# A nanobody against a cyanobacterial short-chain dehydrogenase/reductase

The target was a short-chain dehydrogenase/reductase (SDR) from Cyanophyceae, possibly just one domain of it: MNNKVAVVVGATWGIGAAVARKLAQTGTKLVLVARNSTQLQTLAKELETTEVLPVSTDITDPQQVDSLIQKTSDYLGQIDILINAAGAGILKQWNKMEINIQPESHLFF

The starting binder was a nanobody: EVQLVESGGGVVQPGGSLRLSCVASRIDISDYFMAWYRQTPGNQRDWLATIWTDGDTNYADSVKGRFTVSRDNAKNTVYLQMNSLRPEDTALYYCRDPWHGYWGQGTLVTVSS

In silico complex, binder last:
Amino acid sequence: MNNKVAVVVGATWGIGAAVARKLAQTGTKLVLVARNSTQLQTLAKELETTEVLPVSTDITDPQQVDSLIQKTSDYLGQIDILINAAGAGILKQWNKMEINIQPESHLFF
Amino acid sequence: EVQLVESGGGVVQPGGSLRLSCVASRIDISDYFMAWYRQTPGNQRDWLATIWTDGDTNYADSVKGRFTVSRDNAKNTVYLQMNSLRPEDTALYYCRDPWHGYWGQGTLVTVSS
């Protein structure tokens, strides 16, 4: 399909998980972000045919967000889509991630 | 510093088999998921397979049923068993620990008659 990379924050919760599953069906590479590493790995295993990177991150910590951005860039290249199912409290930390994001793909839940 | 060294590549006829090895140093792979990729000239690296810490595996559709990833934590090594090889499997193959993000030089697999 395409080589787009999506970051899904709040990925272990209802809407975040549902979006991750839909994006995986299109062949979109995924970075799944939440605090609970066990729940992240469980979801990543379910997304069998796409490349998935589970990253346990406390998004309220700016240094962990910087590390997430760096890991995503090193692992998958650019970030094309950002889905924020966890809230909007870290917008400044996400500026570097937004340089390649489509406007309609930045969702808050 | 983490180092991953791929080996086992070579020239093989269509329908043949190869087993690739990836030996890690300065990291205990038992704590991390590991993945295999391949790259053809002029293209980005394509993900092929992931092996999770508990031994569960995921595969890209292009290799599912033909490739098997495994690990030997005692030898700090990840393997890729490649069966039923096709000319389109010709590529440079890499293993990777996604947490540390380093790429090695890879191992070349050539499938031709």

Residues are numbered sequentially along each chain, not by an antibody convention. All structures and outcomes here are computed predictions, and experiments might show otherwise.

The site on the target comprised a helical patch (Q41, A44, K45), a loop (L47 to E51), a strand (V52 to P54) and a second helical patch (K71, D74, Y75). The nanobody met the first patch with CDR2, the loop largely with its framework, the strand chiefly with CDR1 and the second patch with CDR3. This starting design was the first running best.

## 1. W52F

Given W52F, the mutant was expected to fall far short of the running best in binding the target. In CDR2, W52 had rested against the target's Q41, A44, K45 and P54, bridging helix and strand. Phenylalanine is aromatic too, but may be too small to span that surface. The mutant could not be placed with confidence.

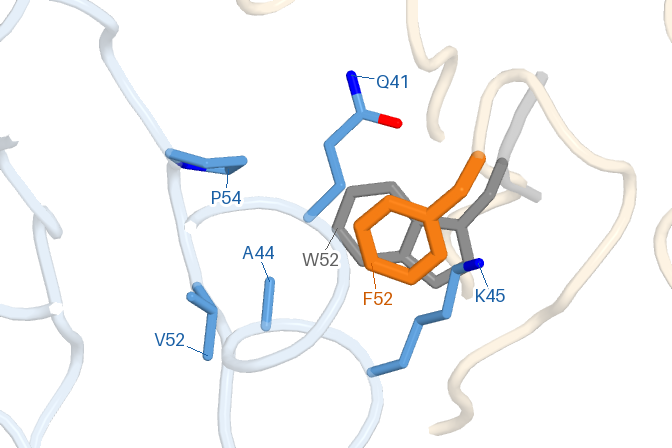
W52F beside target Q41, A44, K45, V52 and P54, with the old side chain gray, the new one orange and target residues blue. Each close-up shows one of several predicted models, with close polar atoms joined by dashes; a bond that most other predictions lack is treated as absent in the text.

## 2. W52T and Y59L

The W52T and Y59L changes seemed to hurt predicted binding badly. Threonine offers little of the flat surface that W52 had laid across helix and strand, while Y59, also in CDR2, had only grazed the target's E48 and T49. No reliable pose emerged. The previous mutant cast suspicion on position 52, but the two effects were not separated.

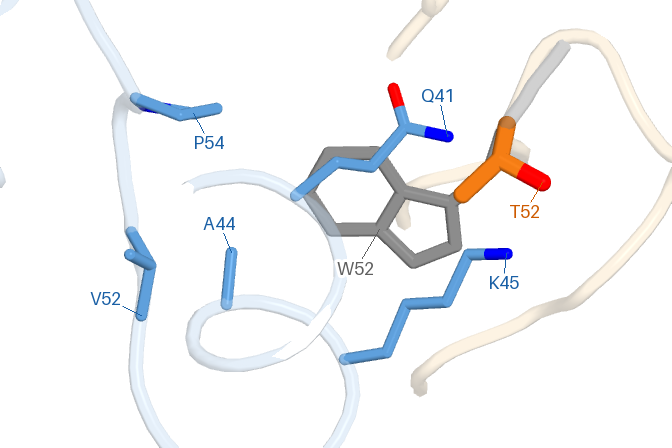
W52T, laid onto the earlier pose, near target Q41, A44, K45 and P54.

## 3. W52V and P98F

W52V with P98F seemed to diminish predicted affinity sharply. Valine kept position 52 hydrophobic but gave up most of its reach. In CDR3, P98 had leaned on the target's Y75, and phenylalanine both adds bulk and frees a backbone that proline restrains. Either mutation could have left the binding mode as uncertain as it was.

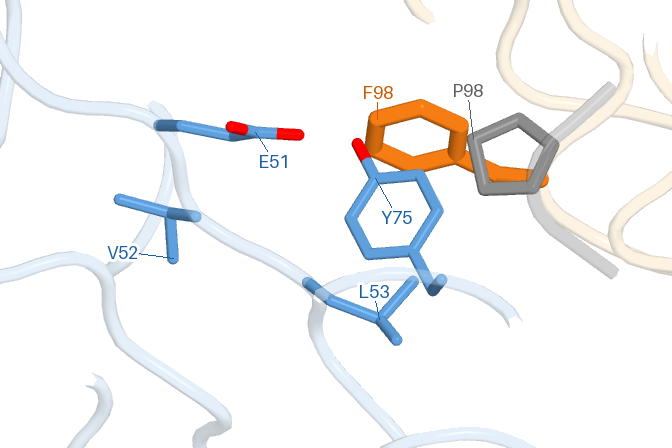
P98F, laid onto the earlier pose, near target E51, V52, L53 and Y75.

## 4. H100E

With H100E, the binder was predicted to hold the target far more loosely. H100, in CDR3, had no steady contact with the target, and the mutant had no dependable pose, so contacts do not explain the loss. An effect of the new negative charge on the loop's shape is one possibility.

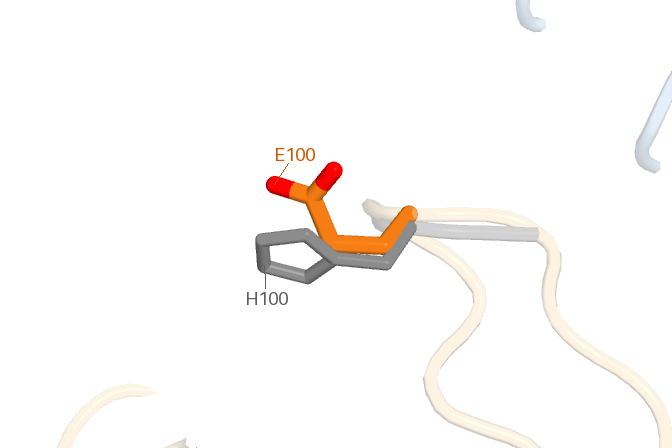
H100E, laid onto the earlier pose, with no target residue close enough to be drawn.

## 5. D54Q and W99V

Given D54Q and W99V, the mutant was expected to bind far less well than the running best. D54, in CDR2, had formed a salt bridge with the target's K45, which neutral glutamine cannot do. W99, in CDR3, had covered the target's V55 and K71, and valine is much smaller. The complex was left unresolved, as was each mutation's share of the loss.

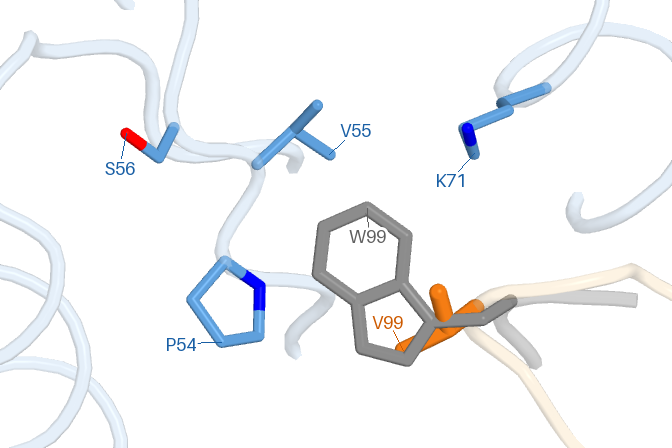
W99V, laid onto the earlier pose, near target P54, V55, S56 and K71.

## 6. W52Y and P98L

The W52Y and P98L changes seemed to do serious harm to predicted binding. Tyrosine, like phenylalanine, has a single ring with which to cover the target's Q41, A44, K45 and P54. Leucine removed the proline that had touched the target's Y75. No convincing pose was found, and neither mutation was tested alone.

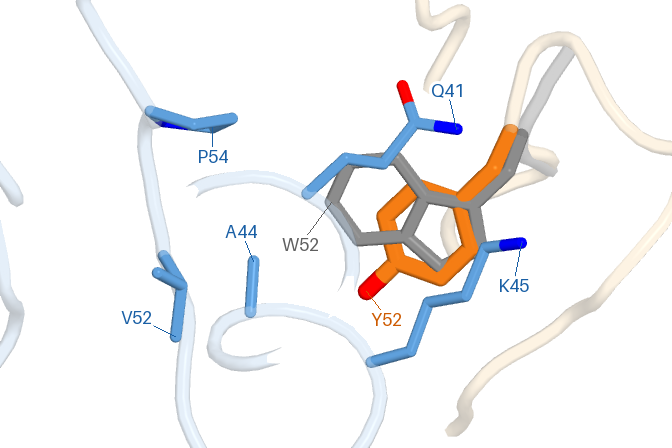
W52Y, laid onto the earlier pose, near target Q41, A44, K45 and P54.

## 7. D54N and R96Y

D54N with R96Y seemed to reduce predicted affinity greatly. Asparagine removed the charge that had paired with the target's K45. In CDR3, a neutral ring replaced the long, flexible arginine that had lain against the target's Y75. Two aromatic rings can stack, but the placement was too uncertain to show whether these did.

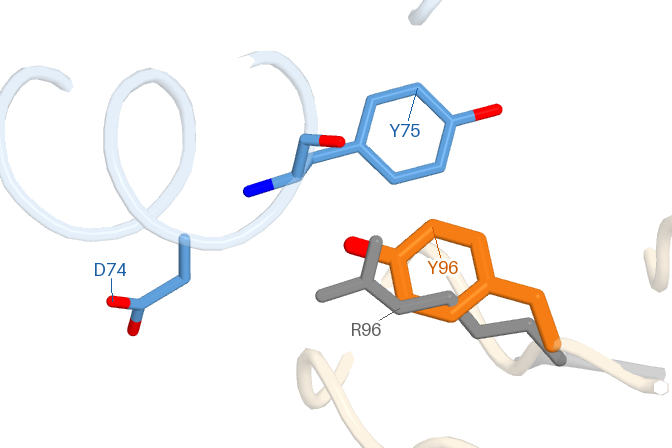
R96Y, laid onto the earlier pose, near target D74 and Y75.

## 8. D54N

With D54N alone, the binder was predicted to grip the target much more weakly, and it had no trustworthy pose. Asparagine is nearly the same size and shape as aspartate, so the lost charge opposite the target's K45 was the likely cause. This mutation could account for the previous result, leaving the effect of R96Y unknown.

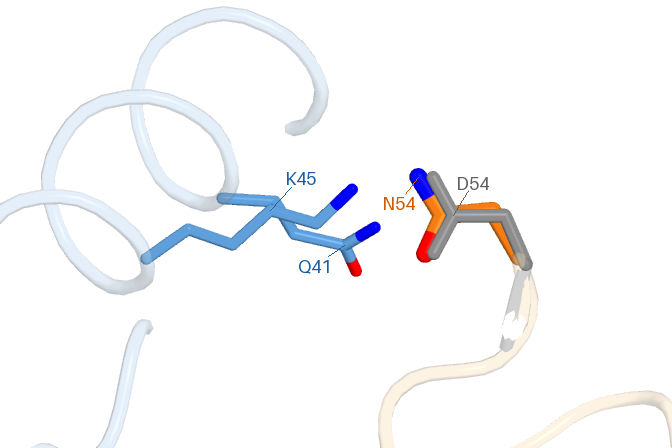
D54N, laid onto the earlier pose, near target Q41 and K45.

## 9. W52L and Y59S

Given W52L and Y59S, the mutant was expected to trail the running best by a wide margin. Leucine lacks the broad indole face that had met the target's helix and P54, and serine removed a ring that had scarcely reached the target's loop. No pose was well supported. The result matched the other replacements of W52, although Y59S may have contributed.

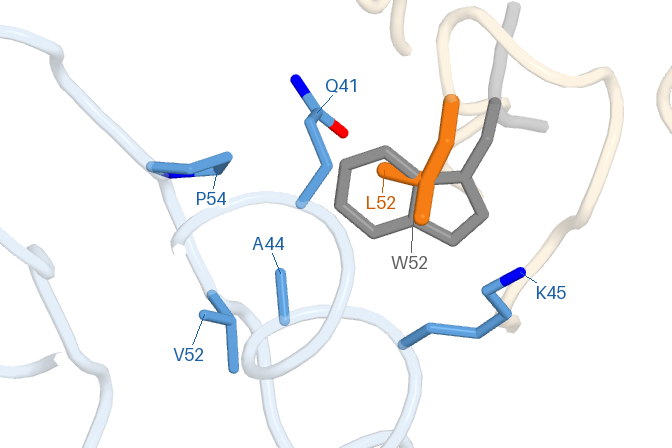
W52L near target Q41, A44, K45, V52 and P54.

## 10. F33G

The F33G change seemed to hurt predicted binding. In CDR1, F33 had packed against L53 and P54 on the target's strand. Glycine has no side chain to cover this nonpolar patch and also loosens the backbone, either of which might explain the loss. The mutant's position on the target was uncertain.

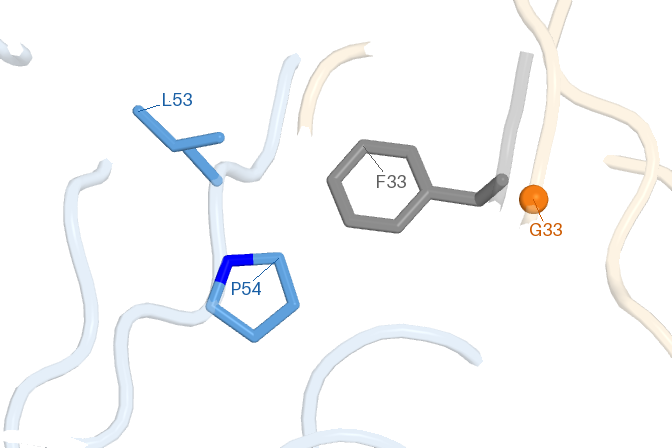
F33G beside target L53 and P54.

## 11. D54H and Y59R

D54H with Y59R seemed to lower predicted affinity steeply. Histidine cannot supply the negative charge that had met the target's K45, while arginine put a positive charge near the target's E48. No credible pose appeared. Since losing the aspartate had been costly by itself, the pair revealed little about Y59R.

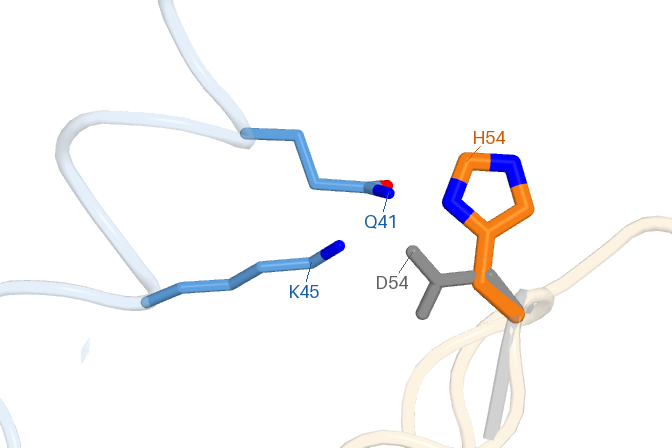
D54H, laid onto the earlier pose, near target Q41 and K45.

## 12. F33L and D54S

With F33L and D54S, the binder was predicted to hold the target far less tightly. Leucine offered a smaller, nonaromatic surface to the target's L53 and P54, and serine could not keep the salt bridge to its K45. The mutant did not settle into a clear pose, and whether leucine alone would serve at position 33 remained open.

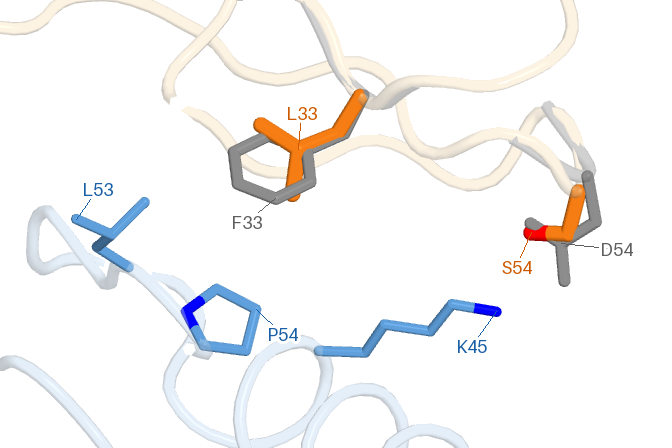
F33L and D54S, laid onto the earlier pose, near target K45, L53 and P54.

## 13. G101N

Given G101N, the mutant was expected to surpass the running best in binding the target. G101, in CDR3, had made no lasting contact, whereas asparagine just brushed the target's D74. Meanwhile the framework's Y37 stopped packing against the target's Y75. So faint a new contact hardly explains the gain, and replacing a flexible glycine may also have steadied the loop. G101N was carried forward in the new running best.

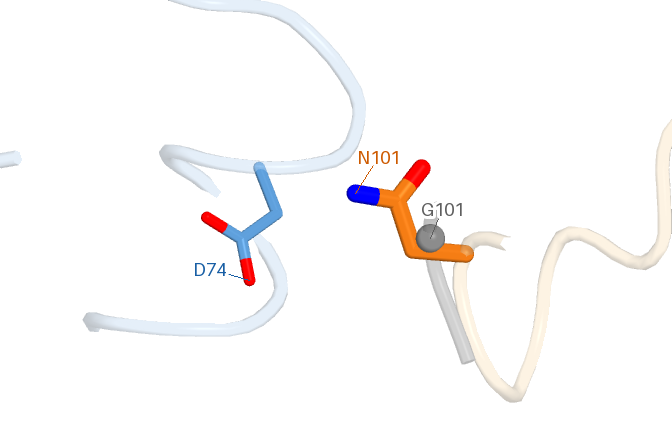
G101N beside target D74.

## 14. W52F with N101 in place

The W52F change, now made on the G101N design, seemed to hurt predicted binding severely. The tryptophan had still been lying across the target's Q41, A44, K45 and P54, and with phenylalanine the pose again became unreliable. The gain in CDR3 apparently could not make up for a smaller ring in CDR2.

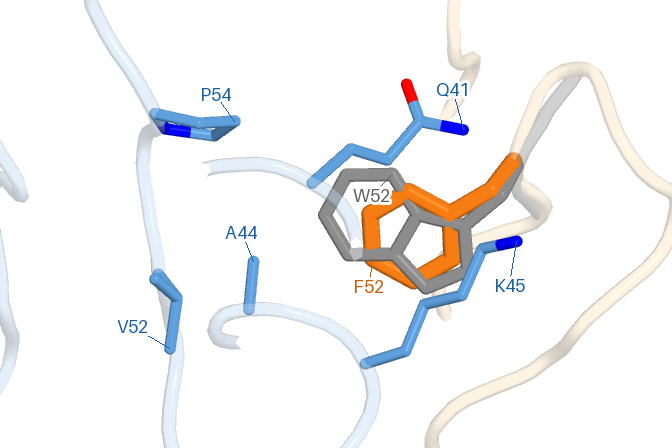
W52F, laid onto the earlier pose, near target Q41, A44, K45 and P54.

## 15. Y59R and W99D

Y59R with W99D seemed to enhance predicted affinity. W99 had packed against the target's V55 and K71 and made a backbone hydrogen bond to K71. Aspartate traded these for a salt bridge with that lysine. Y59 had only skimmed the target's T49, whereas R59 formed a backbone-to-backbone hydrogen bond with its E48, a contact that does not use arginine's charge. The binder's N58 also gained a hydrogen bond to the backbone of the target's L47.

Charge pairing and a closer fit to the loop were both plausible causes, but neither mutation was isolated. Both joined G101N in the running best.

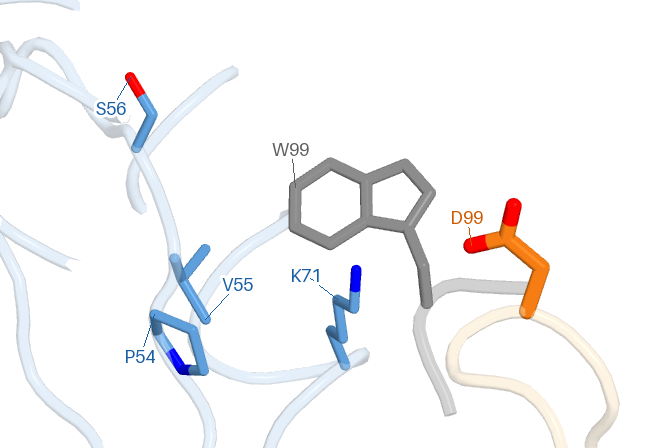
W99D near target P54, V55, S56 and K71.

## 16. D54Y

With D54Y, the binder was predicted to hold the target more loosely than the running best. The salt bridge with the target's K45 disappeared, and tyrosine found no steady contact in its place. The neighboring T53 gained a backbone hydrogen bond to the target's Q41, evidently too little to compensate. As with the other replacements of D54, the missing negative charge was the simplest explanation.

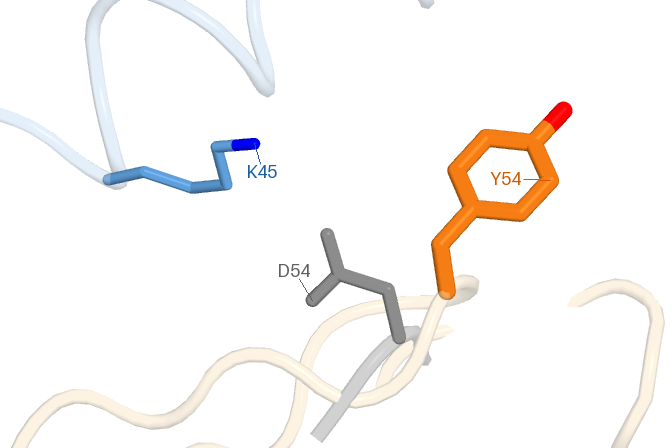
D54Y beside target K45.

## 17. T53Y and N58V

Given T53Y and N58V, the mutant was expected to fall well below the running best, a large loss in binding. In CDR2, T53 had hydrogen-bonded to the target's Q41. N58 had bonded to the backbone of its A44, L47 and T50 while lying against E48. Valine has no polar side-chain group for such bonds, and tyrosine may be too long to replace threonine. No firm pose remained, and either mutation could have been responsible.

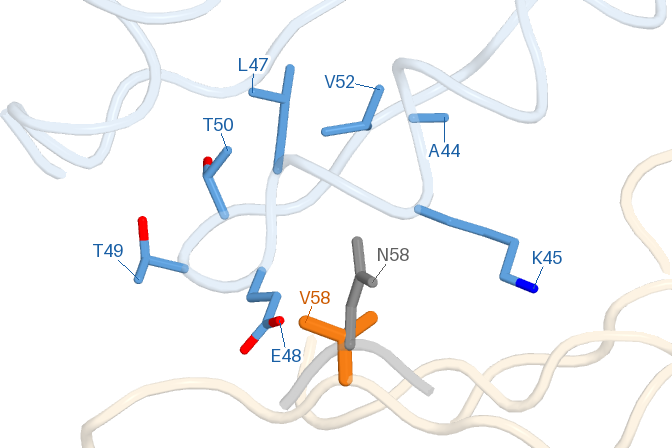
N58V near target A44, K45, L47, E48, T49, T50 and V52.

## The final design and what the target wants

The best design overall was the mutant of trial 15, carrying Y59R, W99D and G101N: EVQLVESGGGVVQPGGSLRLSCVASRIDISDYFMAWYRQTPGNQRDWLATIWTDGDTNRADSVKGRFTVSRDNAKNTVYLQMNSLRPEDTALYYCRDPDHNYWGQGTLVTVSS

It was predicted to bind far better than the starting design, although its modelled interface was only moderately confident.

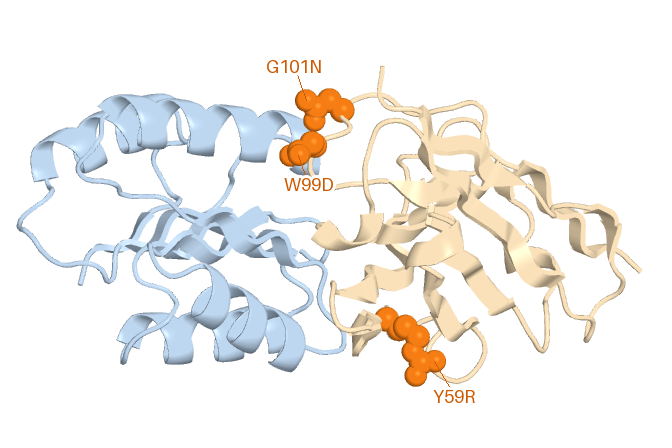
The whole final complex, with the target pale blue, the binder pale orange and the side chains changed from the start as orange spheres.

The predictions favored a broad aromatic side chain at binder position 52, with tryptophan bridging the target's first helical patch and P54. They also favored a negative charge at 54, which shared the target's K45 with the binder's D56. F33 supplied nonpolar cover for the target's L53 and P54. Compact polar side chains at 53 and 58 suited the target's Q41 and exposed backbone, though these were only tested together. The framework's Y37, W47 and D61 lined the target's loop and were never varied.

At the second helical patch, the predictions favored polar CDR3 residues: asparagine at 101 against the target's D74, and aspartate at 99 opposite its K71. The aspartate was supported only in combination with R59. The retained R96 packed against the target's Y75 and bonded to the backbone of D74 and Y75.

The predictions argued against shrinking W52, removing the charge of D54, stripping the side chain from F33 or placing glutamate at 100, even though H100 showed no steady contact with the target.